# Designing a minibinder for the sheet face of ribosomal protein S30P

An exposed β-sheet is an awkward surface to bind, because greasy side chains sit right beside polar and charged ones. A binder has to cover the former without leaving the latter stripped of water and short of a partner. Here that surface belongs to SSU ribosomal protein S30P/sigma 54 modulation protein from Enterobacterales, and the binder is a helical miniprotein of 80 residues.

Target sequence: MLVNITSKQMEITPAIRSHVEDRLNKLNKWQVNLINPHIVLSKEPQGFLVDATIGTPNGTLVASAKHEDMYTAINELLTKLERQLNKVQHKGEARRADHSVKESNLNLEI

Starting binder: YSRRERNLAFFRANMGEDGVLGVLLRMRRANPGRFRALLREMRRKREAGEAQEEELDDDRFTVEELEAMIDAYEAILAAQ

The predicted pose of the binder on its target:
Amino acid sequence: MLVNITSKQMEITPAIRSHVEDRLNKLNKWQVNLINPHIVLSKEPQGFLVDATIGTPNGTLVASAKHEDMYTAINELLTKLERQLNKVQHKGEARRADHSVKESNLNLEI
Amino acid sequence: YSRRERNLAFFRANMGEDGVLGVLLRMRRANPGRFRALLREMRRKREAGEAQEEELDDDRFTVEELEAMIDAYEAILAAQ
Repeated sequence: MLVNITSKQMEITPAIRSHVEDRLNKLNKWQVNLINPHIVLSKEPQGFLVDATIGTPNGTLVASAKHEDMYTAINELLTKLERQLNKVQHKGEARRADHSVKESNLNLEI
Repeated sequence: YSRRERNLAFFRANMGEDGVLGVLLRMRRANPGRFRALLREMRRKREAGEAQEEELDDDRFTVEELEAMIDAYEAILAAQ
């Protein structure tokens, strides 16, 4: 997966890039086309801030995470993105299954 | 809801460091070229809709409206 990574106040090493790419590749289990993924990594006095903007056919995923450890911040960002994808996927399934089984009132949250 | 009221609701819900406007403001500052590319994609999707307007007008906003909301959030931060 091609990921655009921008950094502020820090360098993007091959290890950092590989970690970001590996984590984002785990999103493939949701079987959703990810369009133009963009990650911003920022070094701040209290730790690291990681932002993501990722397109999908159904909308744009937007998330951020902060942590003293950059790899932990990236992992937390992935968790937020997975949660958003799960909600989008569940909404799509409810629309498809409308005629056979009534699902709970699940709503997409951003 | 009028379009103005929907845009205001979005603004209120997405202000803050962890909100959509916070993320987009930081992206604009860190990589203006990529931010403009995002806006171009949003504009292309809107223009690819039908002749009048898509449902985007009910739950989404124009590129100009998004930039105005980001600018407004930035101004609020500067005043703090």

Every effect described comes from scoring the interface of a predicted structure, so neither structures nor outcomes are measured.

## 1. Met27Trp

Met27Trp scores far below the starting design. Met27, on the binder's second helix, lies against target His38 and Thr53, whereas the tryptophan variant cannot be placed with confidence. A rigid indole is probably too bulky for a spot that flexible methionine can settle into.

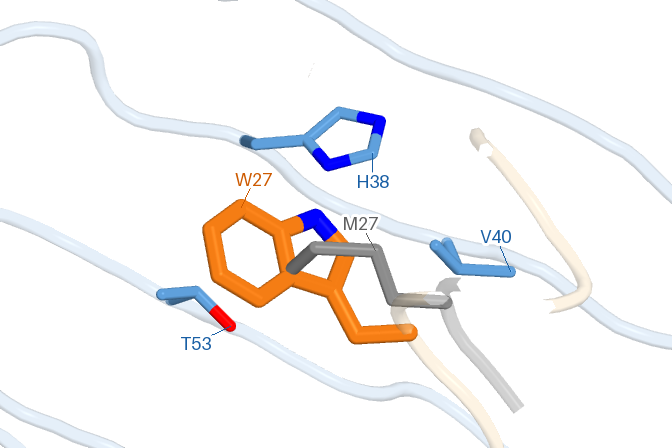
Met27Trp laid onto the earlier pose, with the old side chain in gray, the new one in orange and target His38, Val40 and Thr53 in blue. Dashes in these pictures mark polar contacts in a single prediction; a bond that most other predictions lack is treated as absent in the text.

## 2. Leu38Lys

With Leu38Lys, the design ranks worse than the start. Leu38 on helix 3 rests on target Thr53, and no reliable pose emerges for the lysine version. The likely cost is trading a nonpolar contact for a charge that prefers to stay in water.

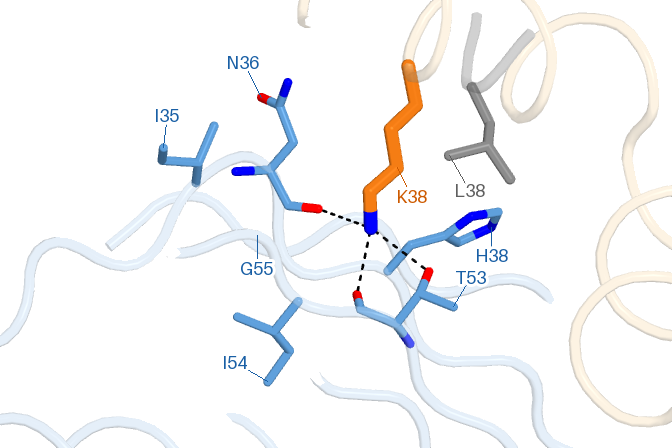
Leu38Lys, shown with target residues including Ile35, His38 and Thr53.

## 3. Val20Tyr

Val20Tyr comes out behind the start in the prediction. The small, branched valine on helix 2 meets target Val62. Tyrosine may be too large there, though the variant's placement is too uncertain to show a clash.

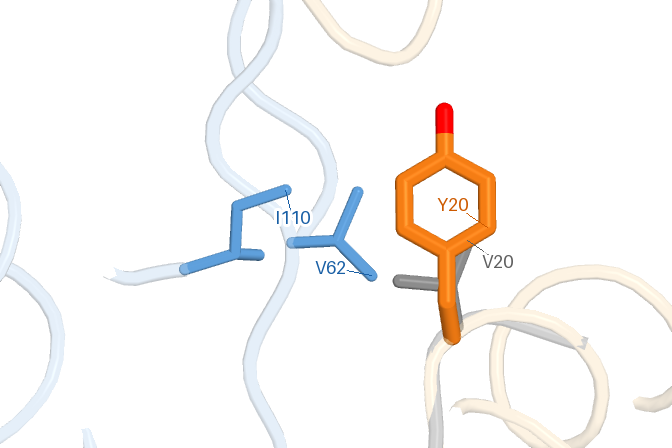
Val20Tyr overlaid on the earlier pose, beside target Val62 and Ile110.

## 4. Arg26Tyr

The Arg26Tyr design is expected to be a much weaker binder than the start. Arg26 does two jobs from helix 2, leaning on target Leu49 and forming a salt bridge with target Asp51. Tyrosine offers a packing surface but no positive charge, and the prediction finds no convincing arrangement for it.

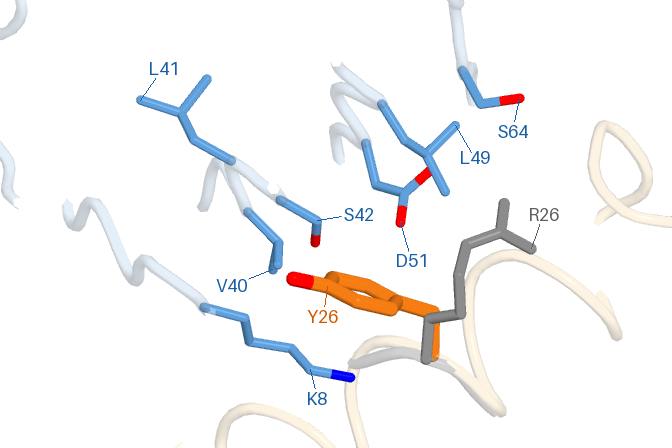
Arg26Tyr on the earlier pose, with target Val40, Leu49 and Asp51 among the residues drawn.

## 5. Arg26Leu

Arg26Leu is far inferior to the start by the score. Leucine could in principle suit target Leu49, but it cannot pair with target Asp51, and the binding mode is again unresolved. Since both an aromatic and an aliphatic replacement fare badly, arginine's salt bridge looks like the important part.

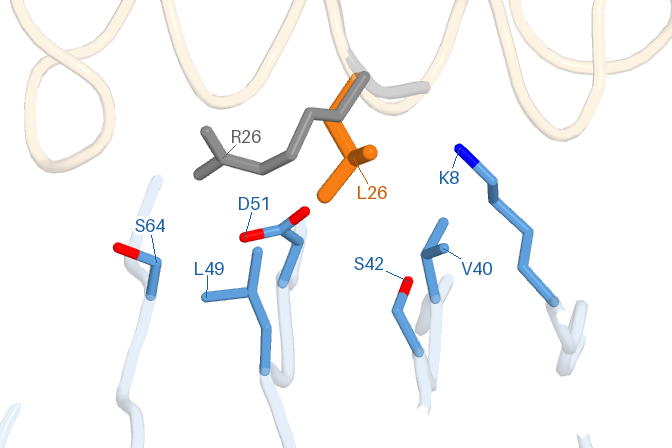
Arg26Leu on the earlier pose, near target residues including Leu49 and Asp51.

## 6. Val23Trp

Val23Trp ranks far worse than the start. Val23 on helix 2 sits against target Asp51 and Val62, while the tryptophan design has no trustworthy pose. The helix presumably runs too close to the sheet here to admit a large ring.

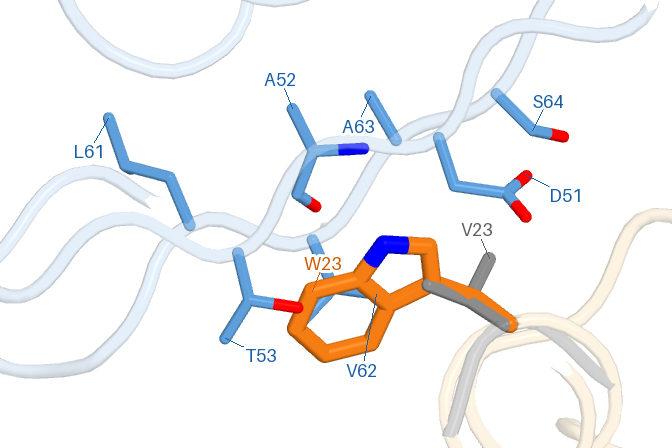
Val23Trp superimposed on the earlier pose, with target Asp51, Thr53, Val62 and their neighbors.

## 7. Met27Lys

The prediction puts Met27Lys far behind the start. Methionine's contacts with target His38 and Thr53 give way to a complex that cannot be modelled confidently. Lysine is also long and flexible, so its charge is the likelier problem. Together with the tryptophan result, this suggests that position 27 needs to be both slim and nonpolar.

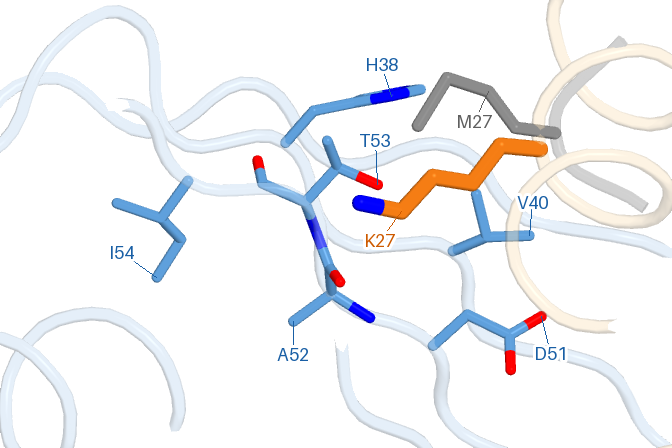
Met27Lys laid onto the earlier pose, among target residues including His38, Asp51 and Thr53.

## 8. Arg34Thr

Arg34Thr scores above the start and becomes the running best. On helix 3, arginine lies against target Asn4 and His38, and the shorter threonine keeps the His38 contact. No new contact explains the gain, but a compact, neutral residue may be easier to accommodate than a long, charged one.

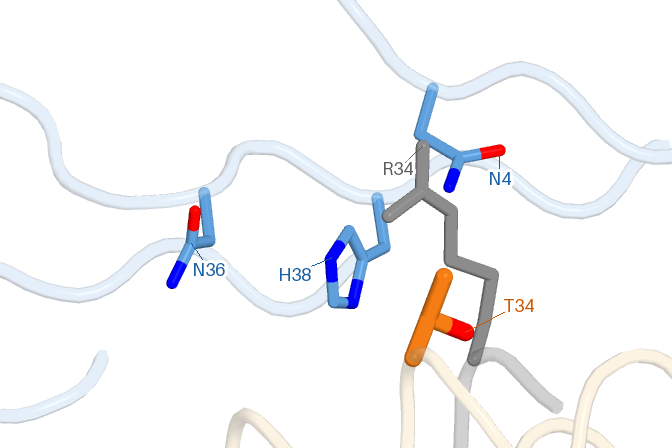
Arg34Thr with target Asn4, Asn36 and His38.

## 9. Lys45Arg/Asp57Glu

Adding Lys45Arg/Asp57Glu gives a design that ranks better than the running best, and both substitutions are carried forward. Lys45 on helix 3 hydrogen-bonds to the backbone of target Thr56, whereas arginine lies against target Gly59 and hydrogen-bonds to Thr60. In a binder loop, Asp57 has no lasting contact, and glutamate only grazes target Lys91.

The pose also shifts. Binder Met27 reaches target Asp51 and binder Thr34 gains a hydrogen bond to target His38, while binder Val20 leaves target Val62. Arginine's broad guanidinium group is a plausible contributor, but neither substitution is tested alone, so the credit belongs to the pair.

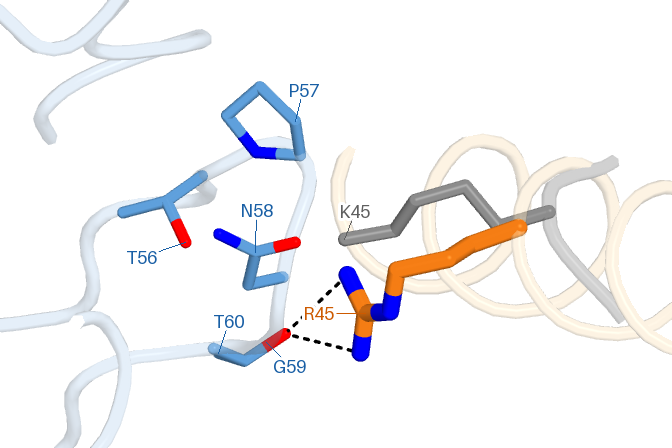
Lys45Arg beside the target stretch from Thr56 to Thr60.

## 10. Asp58Phe

Asp58Phe is inferior to the running best by the score. The binder's loop aspartate only brushes target Asn58 and Gly59, while phenylalanine settles onto target Thr60 and Val62. As the binder moves, its Asp59 gains contacts with target Gly59 and the Thr60 backbone, but its Asp18 loses a salt bridge to target Lys66. The added packing apparently does not repay what the rearrangement costs elsewhere.

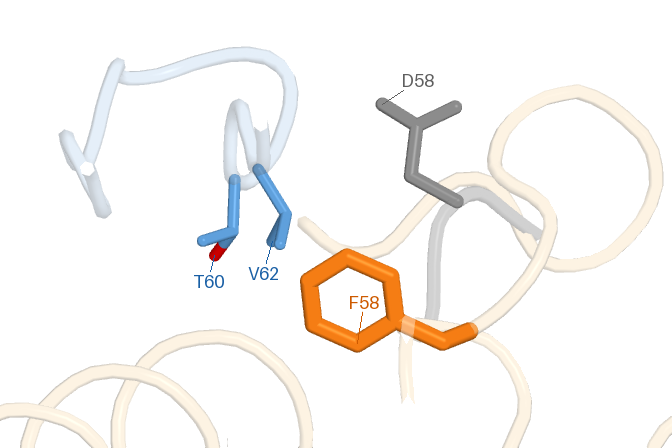
Asp58Phe with target Thr60 and Val62, the old binder laid onto the new pose.

## 11. Thr34Asp

Thr34Asp comes out far behind the running best. Threonine touches target Asn4 and His38 and hydrogen-bonds to the histidine, while aspartate makes only a hydrogen bond to Asn4. In the shifted pose, binder Glu17 meets target Leu49 and binder Val20 returns to target Val62, but binder Met27 loses target Val40, Asp51 and Ala52. A carboxylate may be costly to bury here, and it seems to disturb the neighboring methionine's fit.

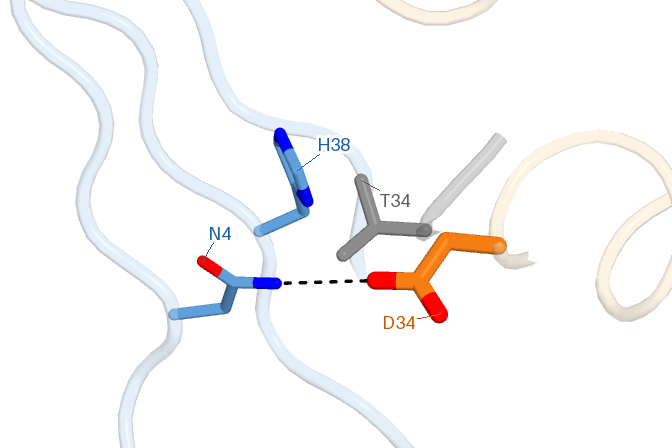
Thr34Asp next to target Asn4 and His38.

## 12. Arg45Leu

Arg45Leu is expected to give a weaker binder than the running best. Leucine contacts target Ile35, giving up arginine's contact with target Gly59 and its hydrogen bond to Thr60. The binder shifts, restoring its Val20 contact with target Val62 but breaking its Thr34 hydrogen bond to target His38. This target loop appears to suit a long hydrogen-bond donor better than a plain hydrocarbon.

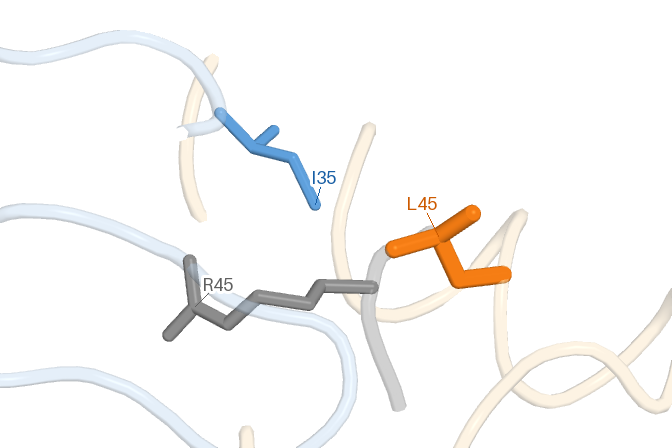
Arg45Leu and target Ile35, with the old binder superimposed on the new pose.

## 13. Thr34Ala

Thr34Ala scores about level with the running best, so threonine stays. Alanine still touches target His38, but lacks the hydrogen bond to it and the contact with target Asn4. Those interactions therefore seem dispensable. Across arginine, aspartate, threonine and alanine, the simplest reading is that position 34 favors something small and uncharged.

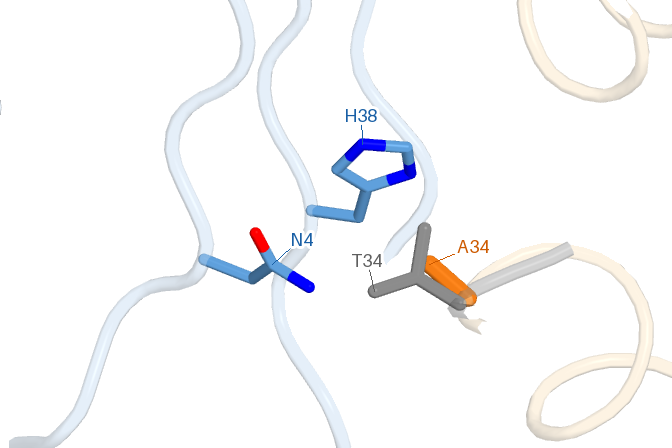
Thr34Ala alongside target Asn4 and His38.

## 14. Glu17Ser

With Glu17Ser, the design ranks far worse than the running best. Glu17, in a binder loop, forms a salt bridge with target Lys66 while sitting near the like charge of target Glu44. Serine makes no consistent contact, and the binder moves.

Its Asp18 gains a backbone hydrogen bond to target Ser64, its Val20 meets target Val62, and its Arg45 bonds to the backbone of target Pro57. Meanwhile, helix 3 loses the Thr34 hydrogen bond to target His38, the Glu41 contact with target Ile35 and the Arg45 contact with target Gly59. Serine may be too short to hold this edge of the interface in place.

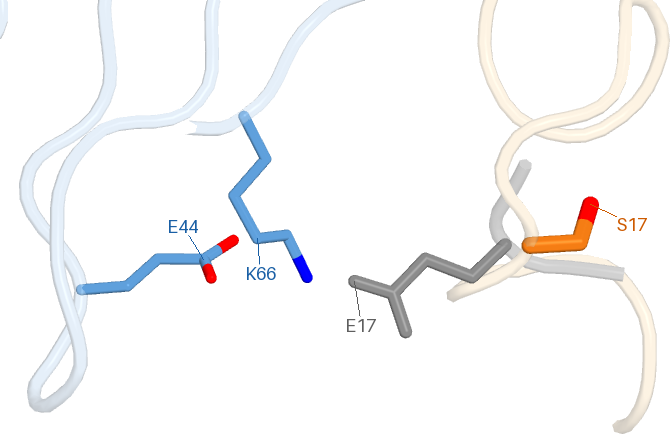
Glu17Ser with target Glu44 and Lys66.

## 15. Glu17Gln

Glu17Gln roughly ties with the running best, and glutamate is kept. Glutamine only skims target Lys66, and a shift brings binder Ala30 onto target Lys8 and lets binder Gln52 hydrogen-bond to target Asn58. Losing the salt bridge may be offset by these contacts and by relief of the repulsion from target Glu44. Serine also removes the charge yet fares much worse, which points to side-chain length as the more important feature.

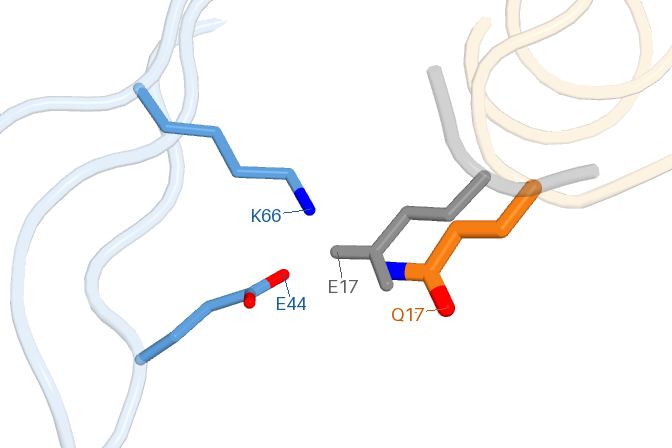
Glu17Gln near target Glu44 and Lys66.

## 16. Tyr1Gln

Tyr1Gln comes out ahead of the running best in the prediction and is kept. Neither residue at the binder's N-terminus makes a persistent contact with the target. The pose shifts, but the contacts do not explain the improvement.

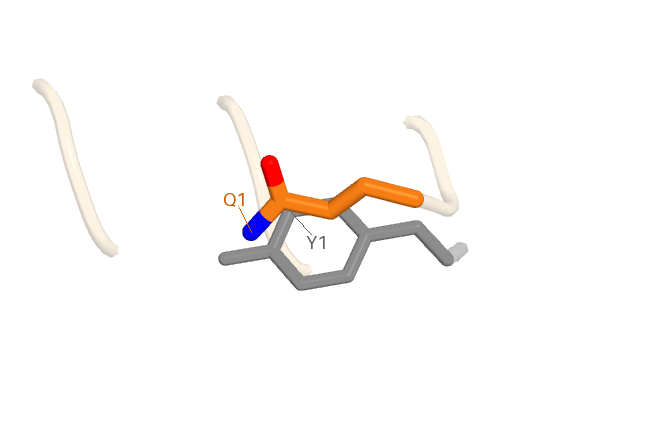
Tyr1Gln with the old binder laid onto the new pose and no target residue close enough to draw.

## The best design and what the target favors

The best design overall carries Tyr1Gln/Arg34Thr/Lys45Arg/Asp57Glu. It ranks far better than the start, and its interface is predicted with confidence.

Final binder: QSRRERNLAFFRANMGEDGVLGVLLRMRRANPGTFRALLREMRRRREAGEAQEEELEDDRFTVEELEAMIDAYEAILAAQ

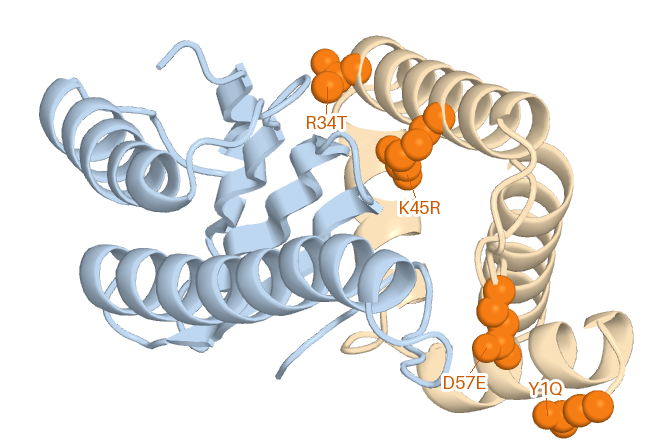
The whole final complex, with the target in pale blue, the binder in pale orange and the side chains that differ from the start as orange spheres.

The predictions favor a close fit of modestly sized nonpolar side chains against the sheet. Binder Val23 covers target Asp51 and Val62, binder Met27 spreads across target His38, Val40 and Asp51 through Thr53, and binder Leu38 also rests on Thr53. Beside this patch, they favor arginine at binder position 26 to pair with target Asp51, and a small neutral residue, threonine or alanine, at 34 against target His38.

At the edges, longer polar side chains score best: glutamate or glutamine at binder position 17 near target Lys66, and arginine rather than leucine at 45 along target Thr56 to Thr60.

The predictions disfavor large aromatics at binder positions 20, 23 and 27, charges at 27, 34 and 38, a hydrophobic replacement for Arg26 and a short serine at 17. Extra hydrophobic contact, as with phenylalanine at 58, is no assurance of a better score when the rest of the binder moves with it.